# Fitting a minibinder to the helices of SHG1

How does a small protein cover a greasy surface that is studded with charges? That is the problem posed by this site on COMPASS component SHG1 from Saccharomyces cerevisiae, where leucines, valines and aromatic rings lie among lysines, arginines and glutamates. The binder here has 64 residues, arranged as two helices joined by a loop.

The target sequence: MAYNQEDSKRLSDKYKKEGHFDKLKREILSNPWNNTEENSESFEQALRKRVASTVKEMVNEDEELIFKNRGLTSALIESQLVKDNYLKLGSKMEGDNGDGEKKFDLDVYVRSKLQDPKLLEMIKGQLQETLNSYEEEANGST

The starting binder: SIELRRRAPFIIQLIVSEALGDAVYEVWGERRGDGGHFHHPGAERRRERVFFLFFKFLVKYVLN

A model of the two together, with the target as the first chain:
Amino acid sequence: MAYNQEDSKRLSDKYKKEGHFDKLKREILSNPWNNTEENSESFEQALRKRVASTVKEMVNEDEELIFKNRGLTSALIESQLVKDNYLKLGSKMEGDNGDGEKKFDLDVYVRSKLQDPKLLEMIKGQLQETLNSYEEEANGST
Amino acid sequence: SIELRRRAPFIIQLIVSEALGDAVYEVWGERRGDGGHFHHPGAERRRERVFFLFFKFLVKYVLN
């Protein structure tokens, strides 16, 4: 813990600016969410479809939502999803026969990805690169 | 590791917030036909705060 709050903020911005977080997101989200199925879509594609479907369902049930501020409505919807730990996203979709033994479970998926030691090694490498670059800028070339 | 898994909610929140913003933008465009540029800086500020907390955890984890 050698960095104060200002350094932490600058490091955070640098990590994001160098594209490390985008790469991390792609690494987590790019795999098929079910390797044993023939649905051929990535976890990210499945997630985005389910989020869009949830938004459409909510608007269909309460059309007054579309007359509210988009940011306020987005925050309200996100709050509802957080309340049940995103289980609403696992609701059955069209084309699902109701016989699905596998459910779309964002929490389980992300937690399993975070157990992968290759992901941890990638994060360590990213952080070391950002730290080294930051220290070189702060102290001049080493 | 167990420590990284305990921070899964931060990652999930960031991923979902992005997907949700995109979905809301698309649905409002379809249903209202609004052609103006509307964005809510509060949502962006919240995502930045969540990311900063997650990043501080990452730095602490690497230094341990």

All complexes here are computer models, and every binding outcome is a prediction drawn from them, not a measurement. Each step makes its mutations in the template, meaning the best binder so far, and is compared with it.

## 1. I15L and H40D

What are I15L and H40D likely to do to binding?

Likely enhance it, and the variant becomes the template. In the binder's first helix, L15 keeps the isoleucine's contact with target L29 and also reaches target K25. Leucine branches farther from the backbone and generally suits a helix better. In the loop, H40 rests against target G71, whereas D40 only grazes G71 and S74. The leucine offers a plausible explanation, but neither mutation is tested alone.

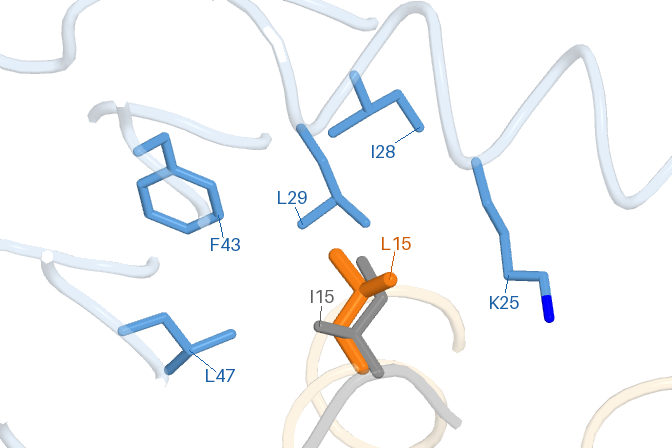
I15L beside target K25, I28, L29, F43 and L47, with the old side chain gray, the new one orange and target residues blue. Throughout, dashed lines are the polar contacts of just the one model drawn; only those that persist from model to model count as bonds in the text.

## 2. Y25D and D34E

Does the variant with Y25D and D34E bind more tightly or more loosely than the template?

More tightly, by prediction, so both mutations are carried forward. Neither Y25 in the binder's first helix nor D34 in its loop has a steady partner in the template. Now D25 forms a salt bridge with target R70, and E34 hydrogen-bonds to the same arginine through its backbone. Binder E30 also pairs with target K56. Better matching of this positive patch probably explains the gain.

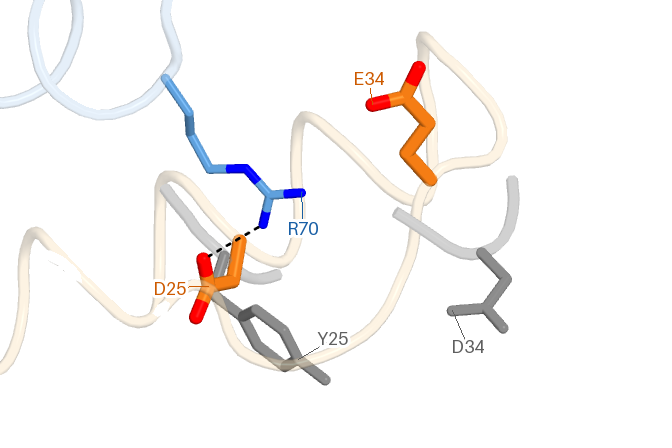
Y25D and D34E with target R70.

## 3. L4F and R32M

If you try L4F with R32M, what outcome should you anticipate?

A predicted decline, so the template stays. Near the binder's N-terminus, L4 touches target L114 and L120; the phenylalanine keeps L114 but trades L120 for R111 and Q115. At the far end of that helix, M32 still lies against target I66 and F67 but loses the arginine's hydrogen bond to the I66 backbone. Either the missing bond or the bulkier ring could be responsible.

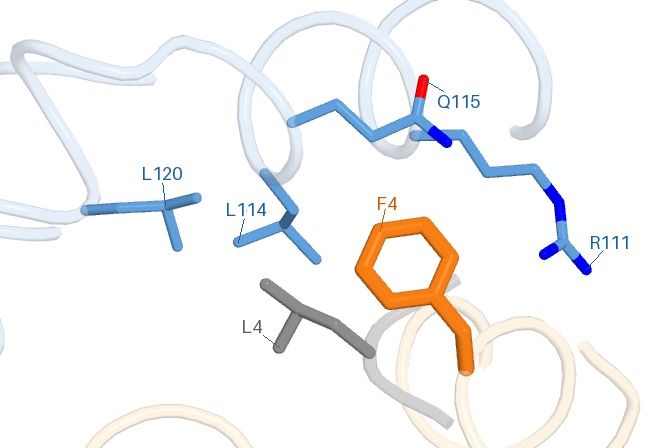
L4F among target R111, L114, Q115 and L120.

## 4. L20M and G36D

Are L20M and G36D expected to increase affinity?

No; little change is expected, and neither is kept. Binder L20, in the first helix, contacts target V51, I77 and E78. Methionine gives up V51 and adds S74 and L81, apparently an even exchange between nonpolar side chains. Binder loop position 36 bonds to target R70 through its backbone, which aspartate can do as well as glycine.

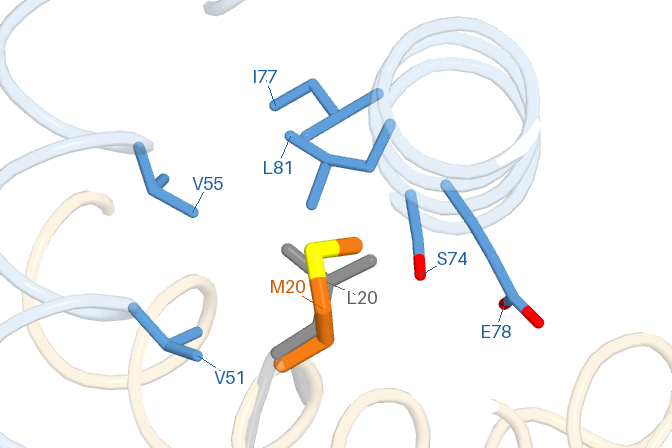
L20M with target V51, V55, S74, I77, E78 and L81.

## 5. L20A and F52R

A quick check on L20A with F52R: gain, loss or wash?

A wash in the models, leaving the template unchanged. The small A20 only brushes target V51 and E78, although a new hydrogen bond from binder S17 to E78 may compensate. In the second helix, F52 covers target S8, K9 and S12, while arginine retains only K9 and brings like charges together. The contacts do not fully explain why these losses cost so little.

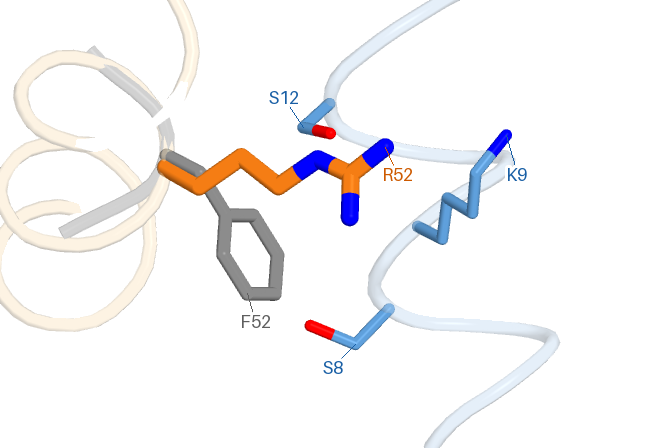
F52R beside target S8, K9 and S12.

## 6. I11L and L20A

How should the variant with I11L and L20A rank against the template?

Level with it in predicted binding, so it is set aside. In the first helix, L11 keeps the isoleucine's contact with target V110 and adds F21 and L114. Binder A20 again gives up most of the leucine's packing, and binder S17 again bonds to target E78. This repeat suggests that position 20 does not depend on bulk.

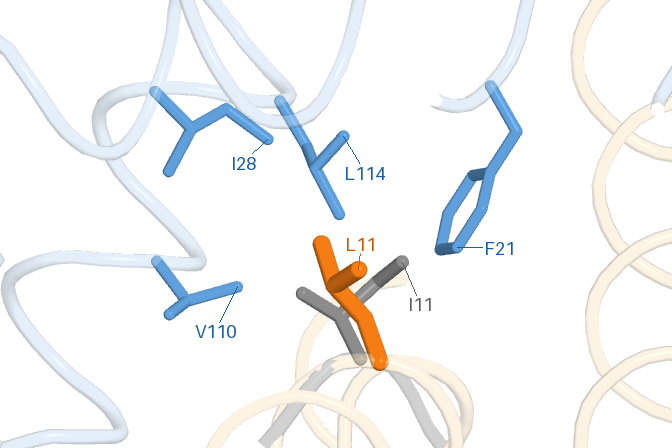
I11L among target F21, I28, V110 and L114.

## 7. L20H and V24S

What effect are L20H and V24S likely to have on binding?

Likely none, and the template stands. Binder H20 keeps target I77 and meets S74, letting go of V51 and E78. A turn farther along, V24 lies against target R70 and S74, whereas serine hydrogen-bonds to R70 through both backbone and side chain. This partly polar surface seems to accept hydrogen bonds in place of nonpolar contact.

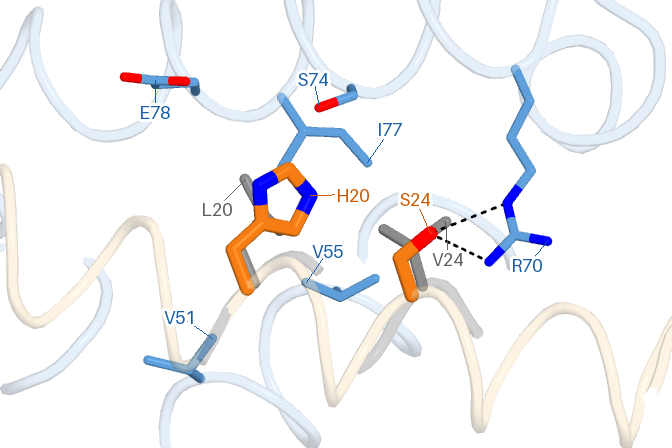
L20H and V24S with target V51, V55, R70, S74, I77 and E78.

## 8. R7A and P9K

With R7A and P9K, does the binder hold the target more tightly or more loosely?

More tightly, the models predict, and this becomes the template. Direct contacts do not explain it: binder position 7 only skims target L114 before and after, and position 9 has no steady partner either way. Proline disrupts helical hydrogen bonding and alanine favors helices, so the pair may steady the first helix. Nearby contacts shift, with binder L4 moving from target L120 to R111 and Q115, and binder I11 meeting target F21.

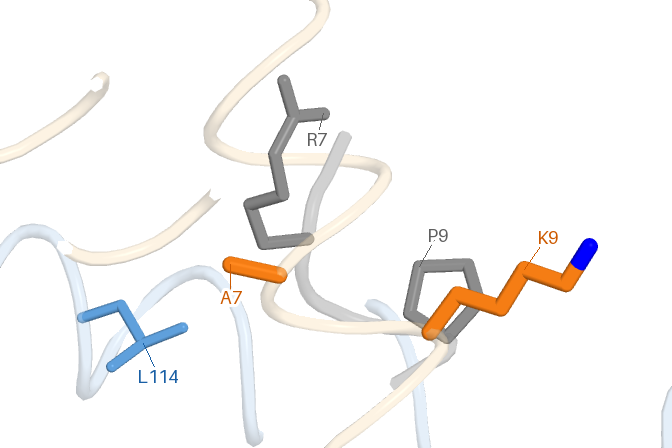
R7A and P9K with target L114.

## 9. R5E and W28Y

What would you anticipate from R5E together with W28Y?

Essentially no change in predicted binding, so neither is adopted. Binder R5 hardly meets target R111, while E5 forms a salt bridge with it. Late in the first helix, Y28 preserves the tryptophan's contacts with target I66, R70 and T73, and adds hydrogen bonds to T73 and the backbones of L65 and K68. New polar bonds must repay the cost of shedding water, which may be why they bring no advantage.

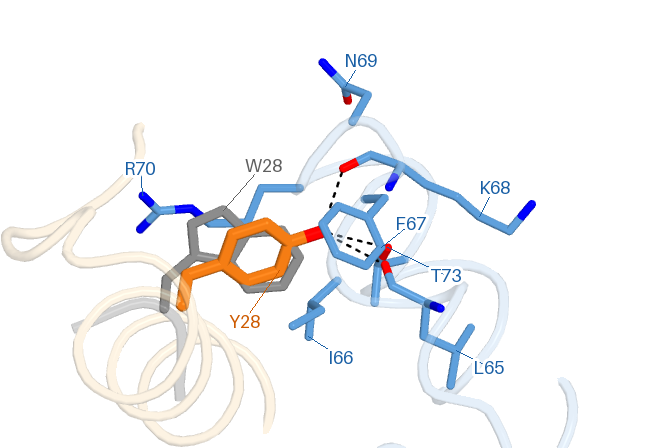
W28Y beside target residues L65 through R70 and T73.

## 10. F38Y and V59W

Should F38Y and V59W be expected to raise affinity?

No; it is expected to stay about the same, and the template is retained. In the binder's loop, tyrosine sits against target R70 and G71 just as phenylalanine does. In the second helix, V59 touches target L127, and tryptophan extends to Y3, L11 and L131 as well. The contacts leave unexplained why this wider coverage does not help.

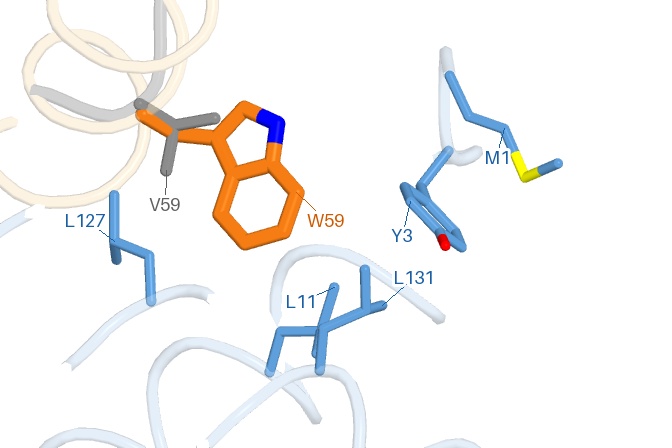
V59W with target M1, Y3, L11, L127 and L131.

## 11. I11M and A23W

Gain, loss or wash for I11M with A23W?

A predicted loss, and both are dropped. Binder M11 extends beyond target F21 to L24, I28 and V110. Binder A23 nestles against target V51, A52 and V55, but tryptophan loses V51 despite its size. Binder L20 also loses V51, and the salt bridge from binder E30 to target K56 disappears. The large ring may wedge the helices apart, though the methionine could share the blame.

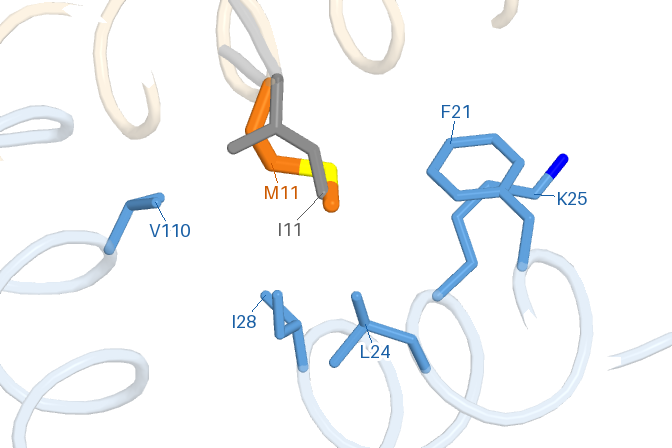
I11M among target F21, L24, K25, I28 and V110.

## 12. W28F and F52R

Where does the variant with W28F and F52R rank against the template?

Level in computed binding, so nothing is carried forward. Binder F28 maintains the contacts with target I66, R70 and T73, suggesting that a smaller ring suffices. Binder R52 gives up the phenylalanine's contacts with target Q5 and S8 and sits near the positive K9. Hydrogen bonds to target S12 and the K9 backbone, plus a salt bridge with D13, may balance that cost.

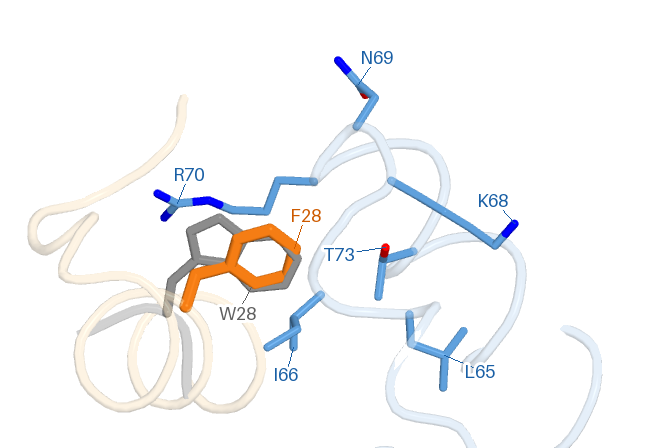
W28F beside target L65, I66, K68, N69, R70 and T73.

## 13. A19R and D25S

What are A19R and D25S likely to do to binding?

Likely nothing, and the template remains. Midway along the first helix, A19 touches target V51. Arginine reaches instead to target L29 and L47 and pairs with E44, but also approaches the like-charged R48. Binder S25 replaces the salt bridge to target R70 with a hydrogen bond, so a neutral polar partner may be enough there.

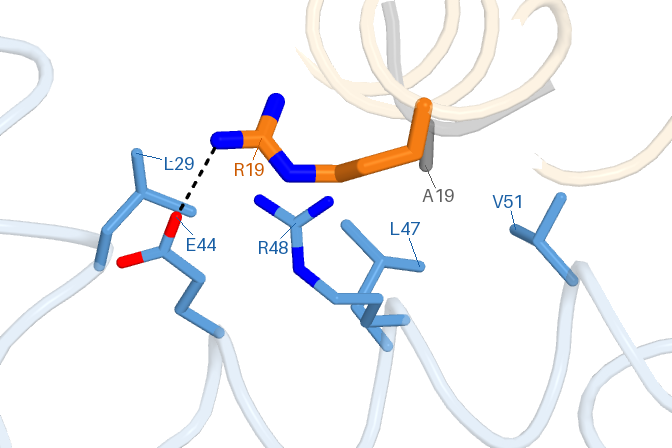
A19R with target L29, E44, L47, R48 and V51.

## 14. A19S and W28R

Do A19S and W28R make binding tighter or looser?

Looser, by prediction, and neither is kept. Binder S19 retains the alanine's contact with target V51. Binder R28 still touches target I66 and R70 and bonds to the backbones of I66 and K68, but it loses T73 and puts a positive charge beside R70. The salt bridge from binder D22 to target R48 also goes. Since both aromatic replacements at position 28 are tolerated, swapping the ring for a cation is the likelier cause, although the serine may contribute.

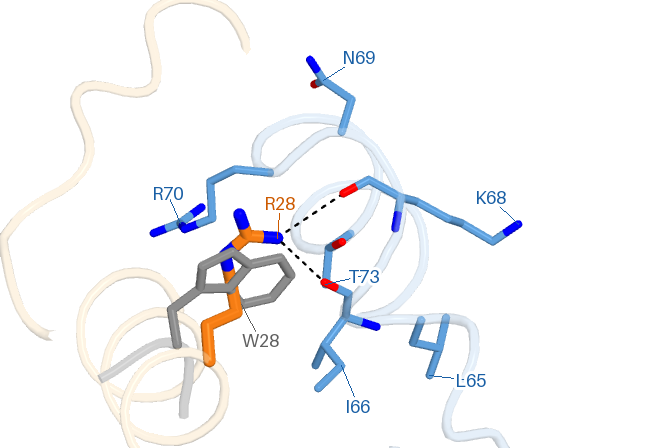
W28R beside target L65, I66, K68, N69, R70 and T73.

## 15. E30Y and L58G

If you try E30Y with L58G, what should you anticipate?

Essentially no change in modeled binding, so the template holds. Binder Y30 loses the salt bridge to target K56, and G58, in the second helix, loses the leucine's contact with target I123. Neither finds another steady partner, and binder R31 no longer bonds to target N60. The contacts do not account for the result, unless these interactions contribute little.

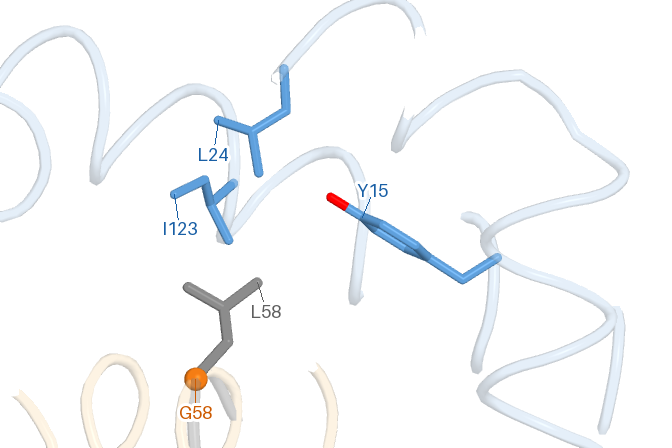
L58G with target Y15, L24 and I123.

## 16. R6K and F38H

Is an increase in affinity expected from R6K and F38H?

No; about the same affinity is expected, and both are left behind. Binder position 6 stays positive and has no lasting target contact with either residue. In the loop, H38 keeps the phenylalanine's contact with target R70 but not G71. Together with the tyrosine variant, this suggests that several kinds of flat ring can rest against that arginine.

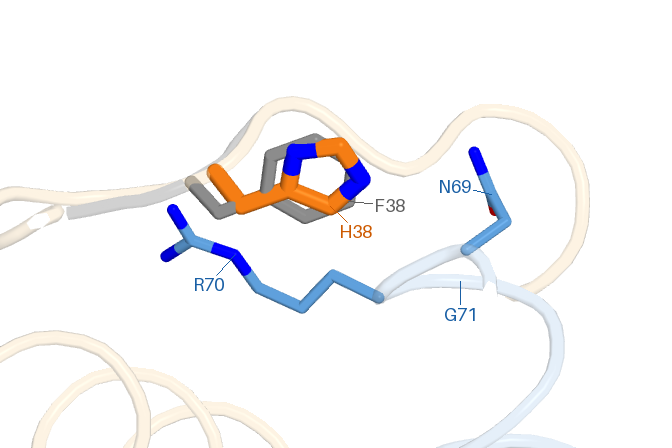
F38H beside target N69, R70 and G71.

## 17. D22E and F51V

A quick check on D22E with F51V: gain, loss or wash?

A predicted wash, and the template is unchanged. Binder E22 preserves the aspartate's salt bridge with target R48, so the length of the acid seems unimportant. In the second helix, V51 keeps the phenylalanine's contacts with target K16 and F21 while losing S12. A smaller nonpolar side chain appears adequate.

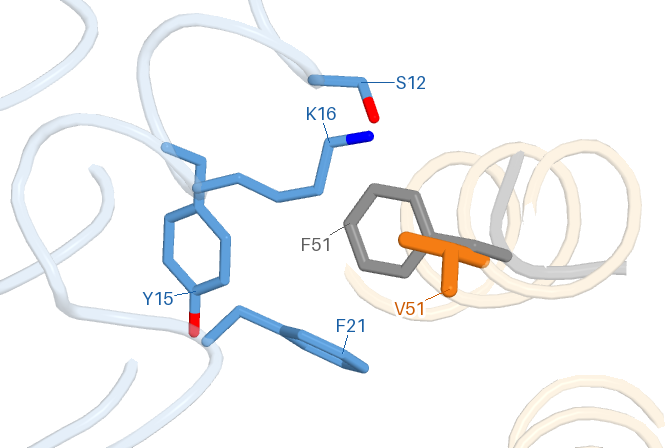
F51V with target S12, Y15, K16 and F21.

## Which design ranks highest?

The template from step 8 does, with predicted binding far better than that of the starting binder. It carries R7A, P9K, I15L, Y25D, D34E and H40D.

Its sequence: SIELRRAAKFIIQLLVSEALGDAVDEVWGERRGEGGHFHDPGAERRRERVFFLFFKFLVKYVLN

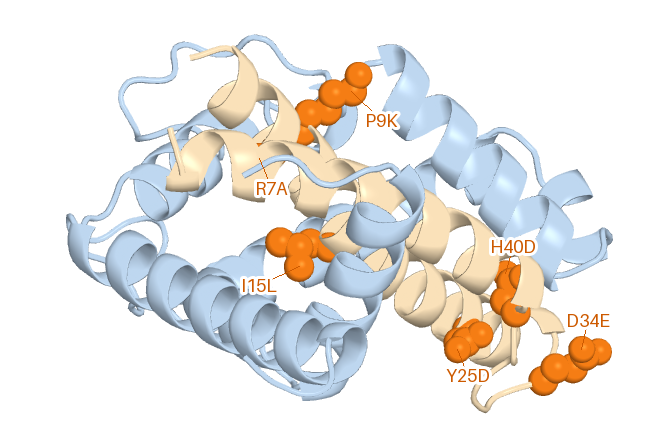
The whole final complex, with the target pale blue, the binder pale orange and the side chains that differ from the start as orange spheres.

## What does this target want from a binder?

The predictions favor a first helix without proline at position 9 and with a nonpolar face. Binder L4 meets target L114, I11 and L14 meet F21, I12 and V16 meet Y86, and L15 meets K25 and L29. Farther along, they favor a small residue at binder position 23 and an aromatic ring at 28. The second helix adds nonpolar coverage through F54, F55 and V62, which these steps leave untested.

Around that face, the predictions favor acidic or hydrogen-bonding partners for the target's positive residues: binder E18 for K25, an acid at 22 for R48, and D25 and the loop backbone for R70. Binder positions 20, 38, 51, 52, 58 and 59 appear tolerant, and added contacts alone do not ensure better predicted binding.

Because the mutations come in pairs, the cautions are inferences. The models argue against a bulky ring at binder position 23, a positive charge at 28 beside target R70, and phenylalanine at 4 combined with loss of the hydrogen-bonding arginine at 32.